# Editing a minibinder against a MmcQ/YjbR family protein

The target was a MmcQ/YjbR family DNA-binding protein from Bacteroidota.

Target sequence: MDTDTMRDFCLSLKQTTEDIKWDHLCFCVGAKMYIITGFEDNSPTSFKVPEEDFDALTSREGIVQAAHFAKRQWVTVMQRNKLKPKEWEHYINQSYEMVKQKLTKKLRGELGL

Starting binder sequence: QEISIREIARRFPNPKMRYRVMILLRKFAEGGSREDIVEILSLSSFSEEDKEIFLKILKELLQ

Predicted complex (target, then binder):
């Protein structure tokens, strides 16, 4: 999945905003990040995962614990071609939903989430 | 508006600069302040050439 395609998919998710943080492209919901990626098409990309997925994902070649993120909650896919396009859509949407569900009830109501 | 932002961003072949420009122009089009733009430029590693191009595009948008 190239950067333009990933950006378009993320921005299709309700109330997603984009920002640049730590010299990386970030997508957020309710000001909380759910995915961070580089600008190049095959850049390392990090997203939130449920605990039950962590071991399965990190057992795959090129998928590791995300540096500087909470242990066993975020993974880094070192090259985007390590996941199929449909897998990217699944994990991006899953990370978005997990982050969205952690927002306060008030904020979710204000954003229509 | 999104088409116009992408068309302007294509003038920047550097992928890093292209996405920085796209985000900045979208924030500005959505009512972002000029101070936000100055802050982003001061915190980034834009080359002087890239800054000059970006400021030219920004001036065109403010007309």
């Amino acid at each position: 999945m190239d950067t333009d395609t990933m950006r378009d998919f993320c921005l299709s998710l309700k109330q997603t905003t984009e920002d640049i943080k730590w010299d990386h492209l970030c997508f957020c919901v309710g000001a909380k990040m759910y995915i961070i990626t580089g600008f190049e098409d095959n850049s390392p990309t990090s997203f939130k995962v449920p605990e039950e997925d962590f071991d399965a994902l990190t057992s795959r070649e090129g998928i590791v614990q995300a540096a500087h993120f909470a242990k066993r909650q975020w993974v880094t896919v070192m090259q985007r071609n390590k996941l199929k396009p449909k897998e990217w859509e699944h994990y991006i949407n899953q990370s978005y939903e997990m982050v969205k569900q952690k927002l306060t009830k008030k904020l979710r109501g204000e954003l229509g989430l | 508006q999104e088409i116009s932002i992408r068309e302007i961003a294509r003038r920047f072949p550097n992928p890093k600069m292209r996405y920085r420009v796209m985000i900045l122009l979208r924030k500005f089009a959505e009512g972002g302040s000029r101070e936000d733009i100055v802050e982003i430029l001061s915190l980034s590693s834009f080359s002087e050439e890239d800054k000059e191009i970006f400021l030219k595009i920004l001036k065109e948008l403010l007309q």

All structures and binding outcomes here were computational predictions, not assay results.

## Arg20→Lys

The Arg20→Lys variant was predicted to grip the target more tightly than the starting binder. The starting binder could not be placed reliably on the target, whereas this design settled with its Lys20 against target Ile20. Lysine keeps the positive charge without the broad guanidinium group, so reduced bulk may have helped. This design became the parent sequence, the base for further edits.

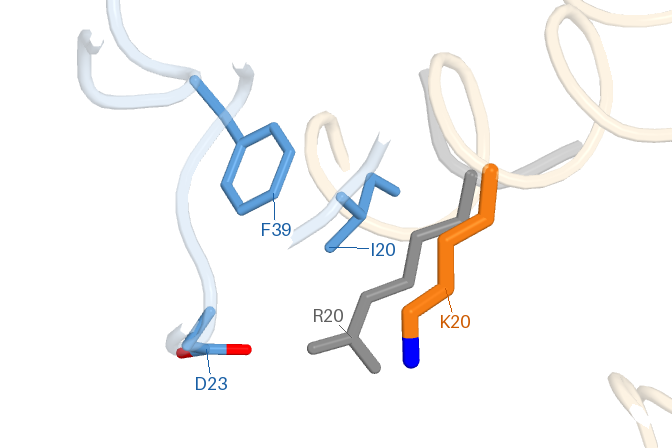
Arg20→Lys, with the old side chain in gray, the new one in orange, and target Ile20, Asp23 and Phe39 in blue. These views use one predicted model apiece and draw its polar contacts as dashes; a bond that most other predictions lack is treated as absent in the text.

## Tyr19→Leu/Met22→Tyr/Lys27→Met

Tyr19→Leu/Met22→Tyr/Lys27→Met was strongly unfavorable for predicted binding. In the parent sequence, Tyr19 lay against target Thr3, Arg7, Leu25 and Phe39 and hydrogen-bonded to the side chain and backbone of target Asp4. Binder Met22 rested on target Arg7, and binder Lys27 formed a salt bridge with target Asp19.

The edited binder had no dependable binding position. Leucine lacks tyrosine's ring and hydroxyl, tyrosine at 22 adds bulk, and methionine cannot form a salt bridge. Any of these could have contributed, and all were dropped.

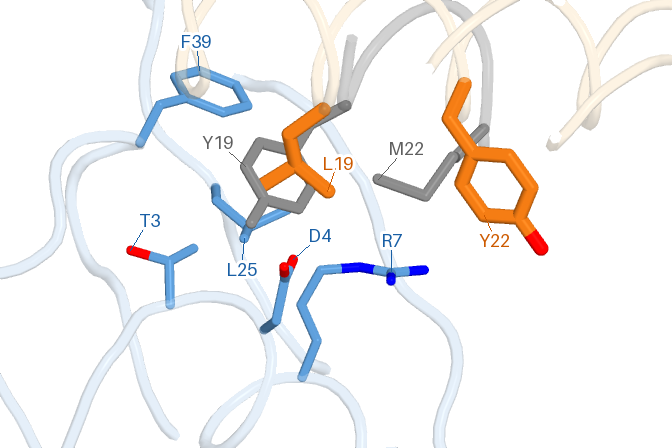
Tyr19→Leu/Met22→Tyr, with target Thr3, Asp4, Arg7, Leu25 and Phe39.

## Glu2→Asp/Lys16→Asn

After Glu2→Asp/Lys16→Asn, predicted affinity was far lower. Binder Glu2 had formed a salt bridge with target Arg7, while binder Lys16 had paired with target Asp23 and leaned on both it and target Phe39. No convincing complex emerged after the edits. Shortening the acid and removing the positive charge may have disrupted those pairings, though their shares could not be separated. The parent sequence was kept.

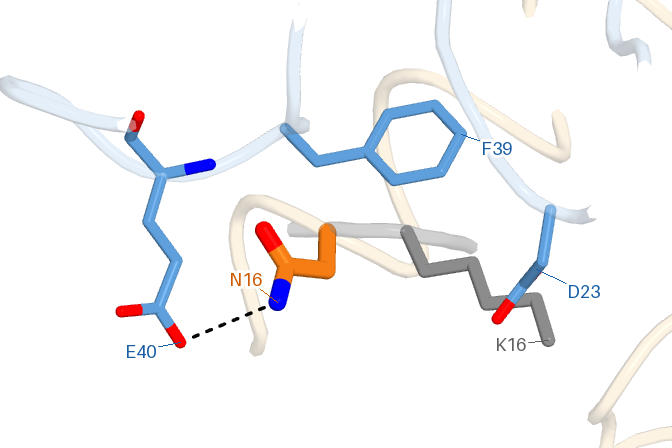
Lys16→Asn, with target Asp23, Phe39 and Glu40.

## Pro15→Ala/Lys20→Ala/Lys27→Arg

The Pro15→Ala/Lys20→Ala/Lys27→Arg variant's modelled grip was far tighter. All three positions lay in the binder's second helix. Pro15 had touched target Phe39 and Glu40, and alanine kept only Phe39. Binder Ala20 merely grazed target Ile20, and binder Arg27 preserved the salt bridge to target Asp19.

Elsewhere, binder Leu43 now met target Ile20, and binder Leu43 and Ser45 gained backbone hydrogen bonds with target Asp23, against which binder Lys16 stopped packing. A smaller residue at 20 may have let the third helix approach, but no single edit could be credited. The design became the parent sequence.

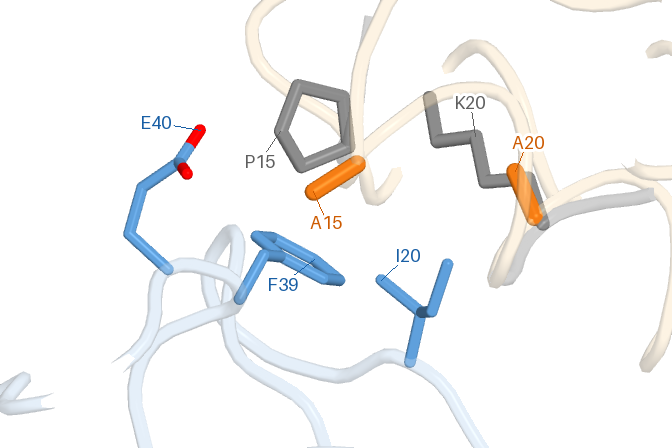
Pro15→Ala/Lys20→Ala, with target Ile20, Phe39 and Glu40.

## Pro13→Lys

Pro13→Lys was computed to be highly unfavorable for binding. Neither residue at this binder loop position made lasting contact with the target. However, binder Leu43 and Ser45 lost their hydrogen bonds with target Asp23, and Ser45 also lost its packing there. In exchange, binder Lys16 packed against that aspartate and binder Arg27 bonded to the backbone of target Glu18. Proline's rigidity may have helped orient the helices, and it stayed in the parent sequence.

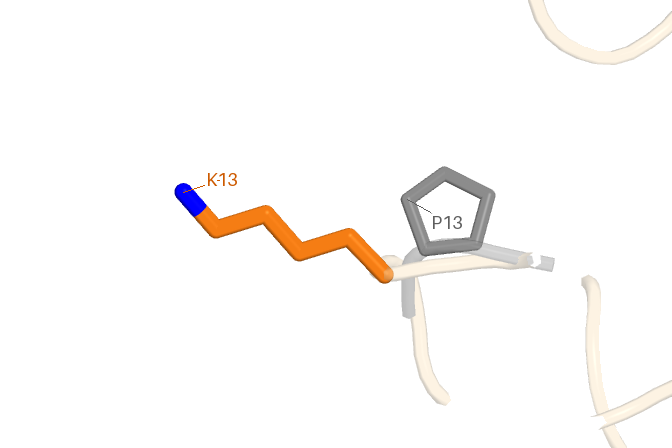
Pro13→Lys, with no target residue near enough to draw.

## Arg10→His/Ile37→Met

After Arg10→His/Ile37→Met, expected affinity was much lower. These positions, in the binder's first and third helices, did not engage the target before or after. Yet binder Leu43 left target Ile20, and the backbone bonds from binder Leu43 and Ser45 to target Asp23 disappeared, while binder Arg27 gained a bond to the backbone of target Glu18. This suggested an indirect shift of the third helix. Neither edit was kept.

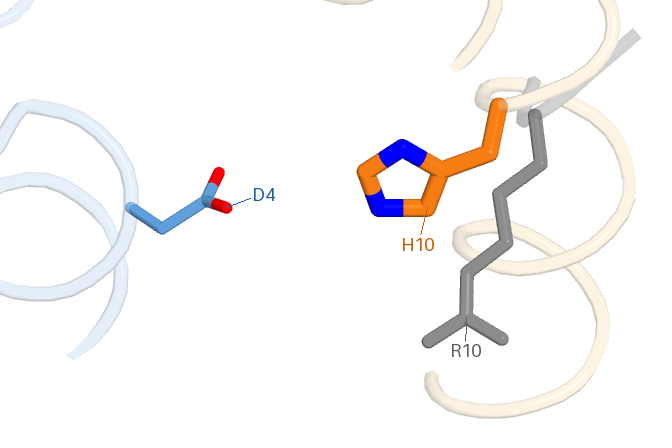
Arg10→His, with target Asp4.

## Ile23→Thr/Leu43→Ile

The Ile23→Thr/Leu43→Ile variant's predicted hold was far looser. Binder Ile23 had covered target Glu18, Asp19 and Ile20, and the smaller, more polar threonine no longer reached Glu18. Isoleucine at binder position 43 retained leucine's contacts, but binder Ser45 lost its backbone bond to target Asp23, while binder Arg26 came against target Leu11. Reduced nonpolar coverage at 23 or branching near the backbone at 43 could have been responsible. The parent sequence stood.

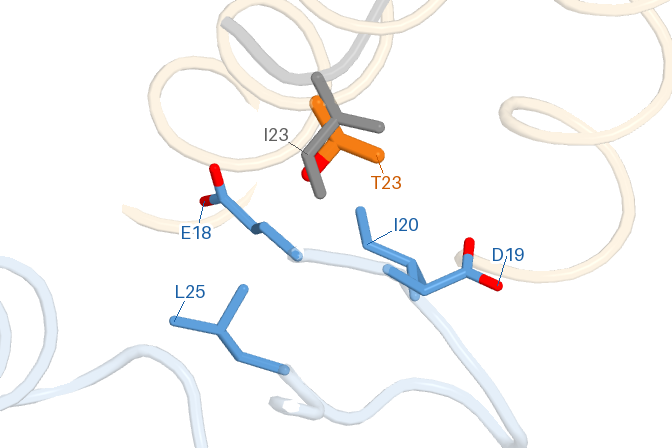
Ile23→Thr, with target Glu18, Asp19, Ile20 and Leu25.

## Arg26→Asp

Arg26→Asp was unfavorable for modelled binding. In the binder's second helix, Arg26 had sat close to another positive residue, target Arg7. Aspartate instead sat close to a negative one, target Glu18. With both charges nearby, the reversal apparently traded one repulsion for another, and it was not carried forward.

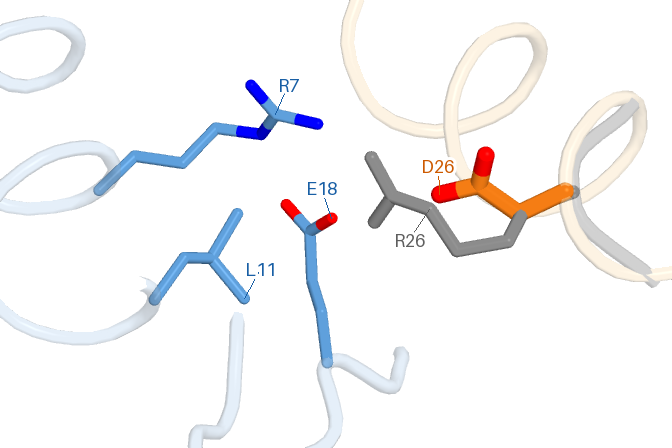
Arg26→Asp, with target Arg7, Leu11 and Glu18.

## Met22→Leu/Leu43→Glu

After Met22→Leu/Leu43→Glu, predicted affinity was higher. Binder Leu22 rested on target Arg7 as methionine had. Binder Glu43 kept the packing on target Ile20 and the backbone pairing with target Asp23, and added contact with target Lys21 and a hydrogen bond to the backbone of target Trp22. Glutamate offers both a carbon stem for packing and a tip that accepts hydrogen bonds, which plausibly suited this site, although the edit was never tested alone.

Binder Ile40 also reached target Ile20. The gain came even though binder Glu2 lost its salt bridge to target Arg7 and binder Glu39 approached the like-charged target Asp19. Both edits entered the parent sequence.

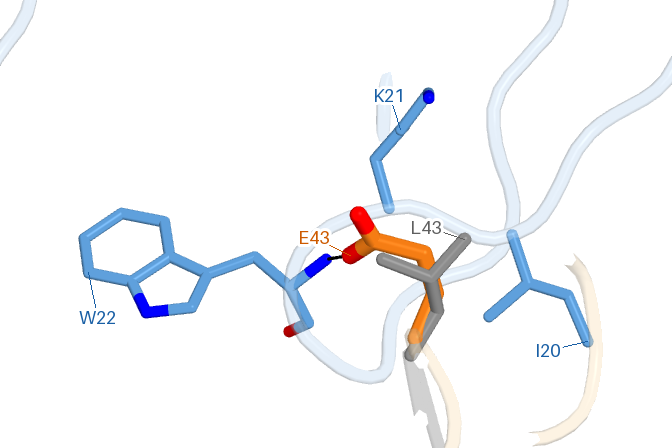
Leu43→Glu, with target Ile20, Lys21 and Trp22.

## Ile37→Met

The Ile37→Met variant's computed grip was looser than that of the new parent sequence. This third-helix position had no persistent target contact with either side chain, so contacts did not explain the loss. Isoleucine was retained.

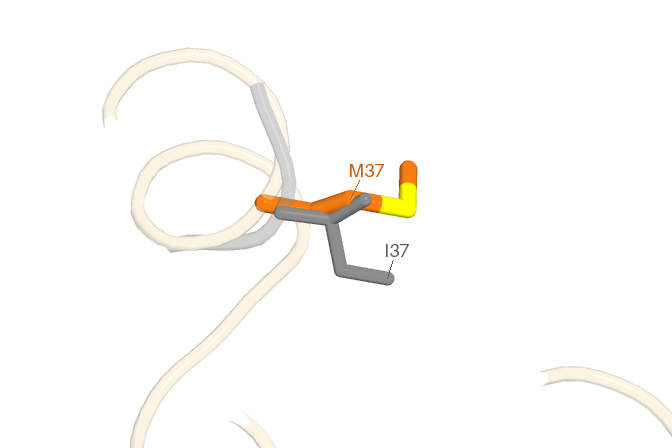
Ile37→Met, with no target residue within drawing range.

## Lys16→Tyr/Ala20→Ser/Ser44→Ala

Lys16→Tyr/Ala20→Ser/Ser44→Ala was predicted to be very unfavorable for binding. Tyrosine at binder position 16 still touched target Phe39 but gave up the salt bridge to target Asp23. Binder Ser20 only brushed target Ile20, as alanine had. Binder Ser44 had skimmed target Ile20 and Asp23, and its replacement packed against that isoleucine. The missing salt bridge was a likely cause, though not an isolated one. The edits were discarded.

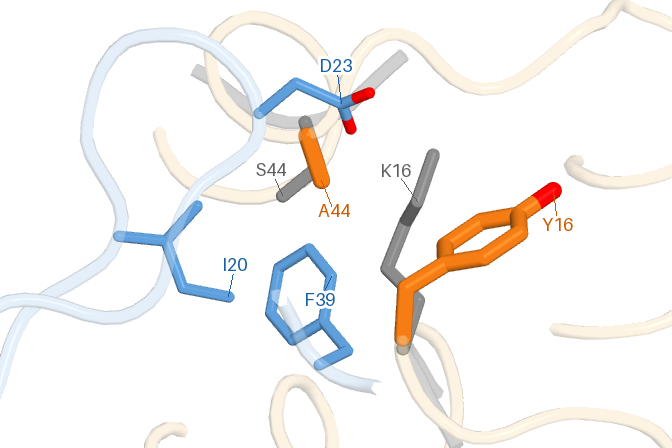
Lys16→Tyr/Ser44→Ala, with target Ile20, Asp23 and Phe39.

## Arg10→His/Arg18→Lys

After Arg10→His/Arg18→Lys, modelled affinity was about the same. Binder position 10 still made no steady contact. In the second helix, Lys18 formed a salt bridge with target Asp4 that arginine had not. Charge pairs can gain little over their interactions with water, or the two edits may have offset each other. The parent sequence was unchanged.

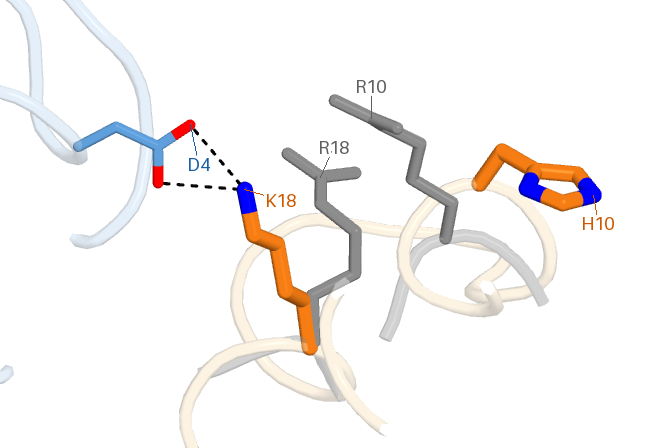
Arg10→His/Arg18→Lys, with target Asp4.

## Asn14→Asp/Ile37→Met

The Asn14→Asp/Ile37→Met variant was expected to hold the target more loosely. Neither the binder's loop position 14 nor position 37 engaged the target in either form. Binder Glu43 lost its packing on target Ile20 and its bonds to the backbone of target Trp22 and Asp23, while binder Ser44 and Ser45 made new contacts with Asp23. Ile37→Met had already been harmful alone, so the loss need not have come from Asp14. Both edits were dropped.

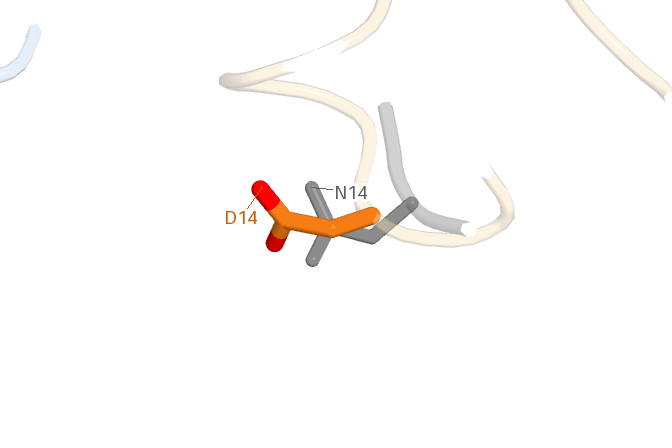
Asn14→Asp, with no target residue close enough to show.

## Pro13→Lys/Ile37→Met

Pro13→Lys/Ile37→Met was strongly unfavorable for computed binding. Neither site gained a target contact, and binder Glu43 again lost its hold on target Ile20, Trp22 and Asp23. Each edit had been detrimental alone, and together they probably disturbed how the binder presented the end of its third helix. The parent sequence stood.

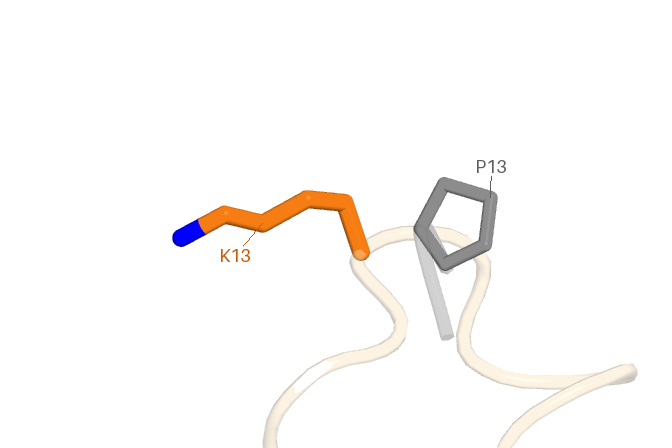
Pro13→Lys, with no target residue in drawing range.

## Asn14→Asp/Arg18→Lys/Asp36→His

After Asn14→Asp/Arg18→Lys/Asp36→His, predicted affinity was far lower. Binder Lys18 again gained a salt bridge to target Asp4, and binder positions 14 and 36 had no stable target contact before or after. In the third helix, Ile40 and Glu43 stopped packing on target Ile20, and Glu39 no longer sat near target Asp19. The lost packing may have outweighed the better charge arrangement. None of the edits was kept.

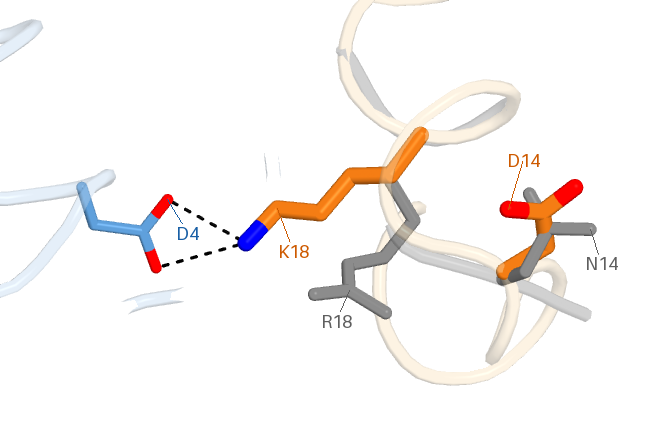
Asn14→Asp/Arg18→Lys, with target Asp4.

## Arg10→His/Phe28→Val

The Arg10→His/Phe28→Val variant's modelled grip was much looser. Neither binder position touched the target consistently, before or after, leaving no explanation in the contacts. His10 had been tolerated alongside Lys18, so suspicion fell on Val28, where removing a large ring from the second helix may have weakened the fold. The design was set aside.

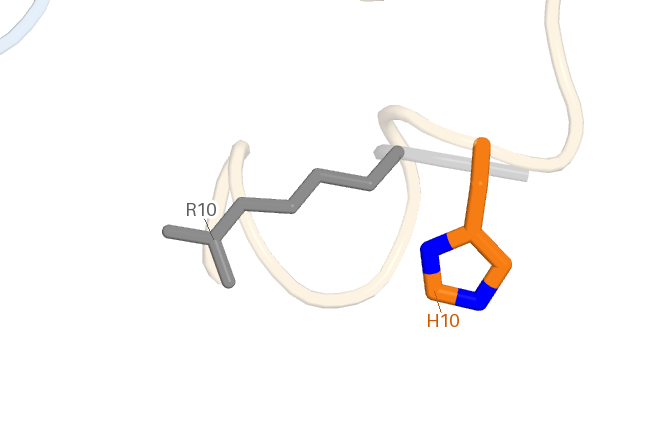
Arg10→His, with the old binder overlaid on the new pose and no target residue near enough to draw.

## Asp36→His

Asp36→His alone was highly unfavorable for predicted binding. Neither side chain at this third-helix position held a target contact. Binder Ser45 exchanged packing on target Asp23 for a hydrogen bond to it, and binder Glu39 was no longer close to target Asp19. These modest shifts did not account for so large a loss. Aspartate was retained.

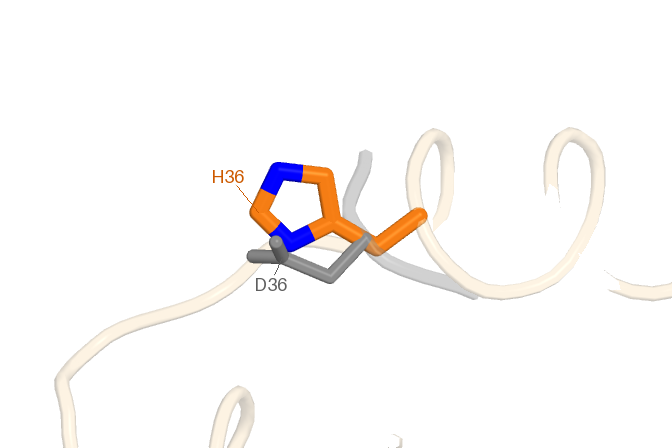
Asp36→His, with no target residue close enough to appear.

## Arg34→Ile

After Arg34→Ile, expected affinity was essentially unchanged. This third-helix position made no lasting target contact with either a charged or a nonpolar side chain, and it appeared to tolerate both. The edit was not adopted.

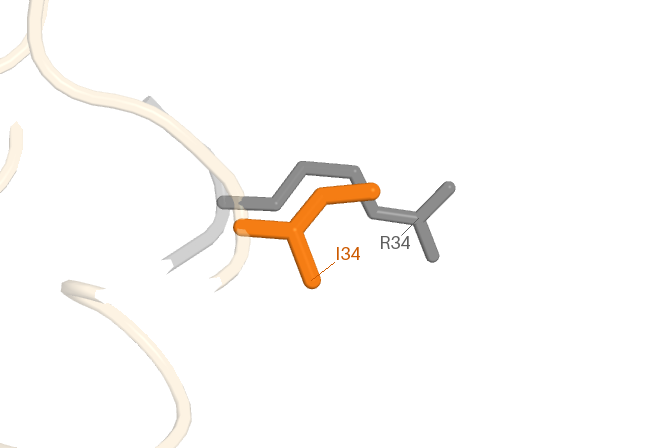
Arg34→Ile, with no target residue near enough to show.

## What the predictions favored

The best design was the parent sequence established by Met22→Leu/Leu43→Glu. It differed from the starting binder by Pro15→Ala/Arg20→Ala/Met22→Leu/Lys27→Arg/Leu43→Glu and was predicted to bind far better, with a confidently modelled interface.

Final binder sequence: QEISIREIARRFPNAKMRYAVLILLRRFAEGGSREDIVEILSESSFSEEDKEIFLKILKELLQ

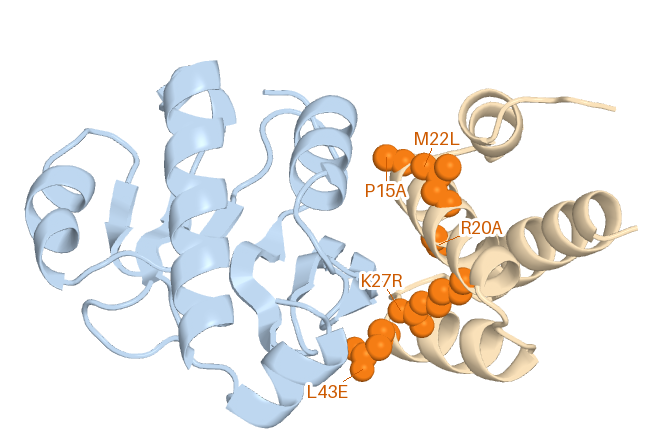
The final complex, with the target in pale blue, the binder in pale orange, and side chains that differ from the start as orange spheres.

The predictions favored a second helix with packing residues in the middle and positive charges on either side. Binder Tyr19 supplied an aromatic ring for target Thr3, Arg7, Leu25 and Phe39 and a hydroxyl suited to target Asp4. Nonpolar Ile23 covered the target strand from Glu18 to Ile20, while binder Leu22 met target Arg7 and binder Ala15 met target Phe39. Binder Lys16 and Arg27 paired with target Asp23 and Asp19, respectively, and a small residue sufficed at binder position 20.

In the third helix and following loop, the favored arrangement put binder Ile40 and Glu43 against target Ile20 and paired binder Glu39 with target Lys21. Binder Glu43 and Ser45 hydrogen-bonded to the target's Trp22–Asp23 loop.

The predictions disfavored an acid at binder position 26, along with combined edits that removed the charge at 16 or 27, the ring at 19 or 28, or nonpolar bulk at 23. They also favored keeping binder Pro13, Asp36 and Ile37: none made steady contact with the target, yet a single edit at each lowered predicted affinity.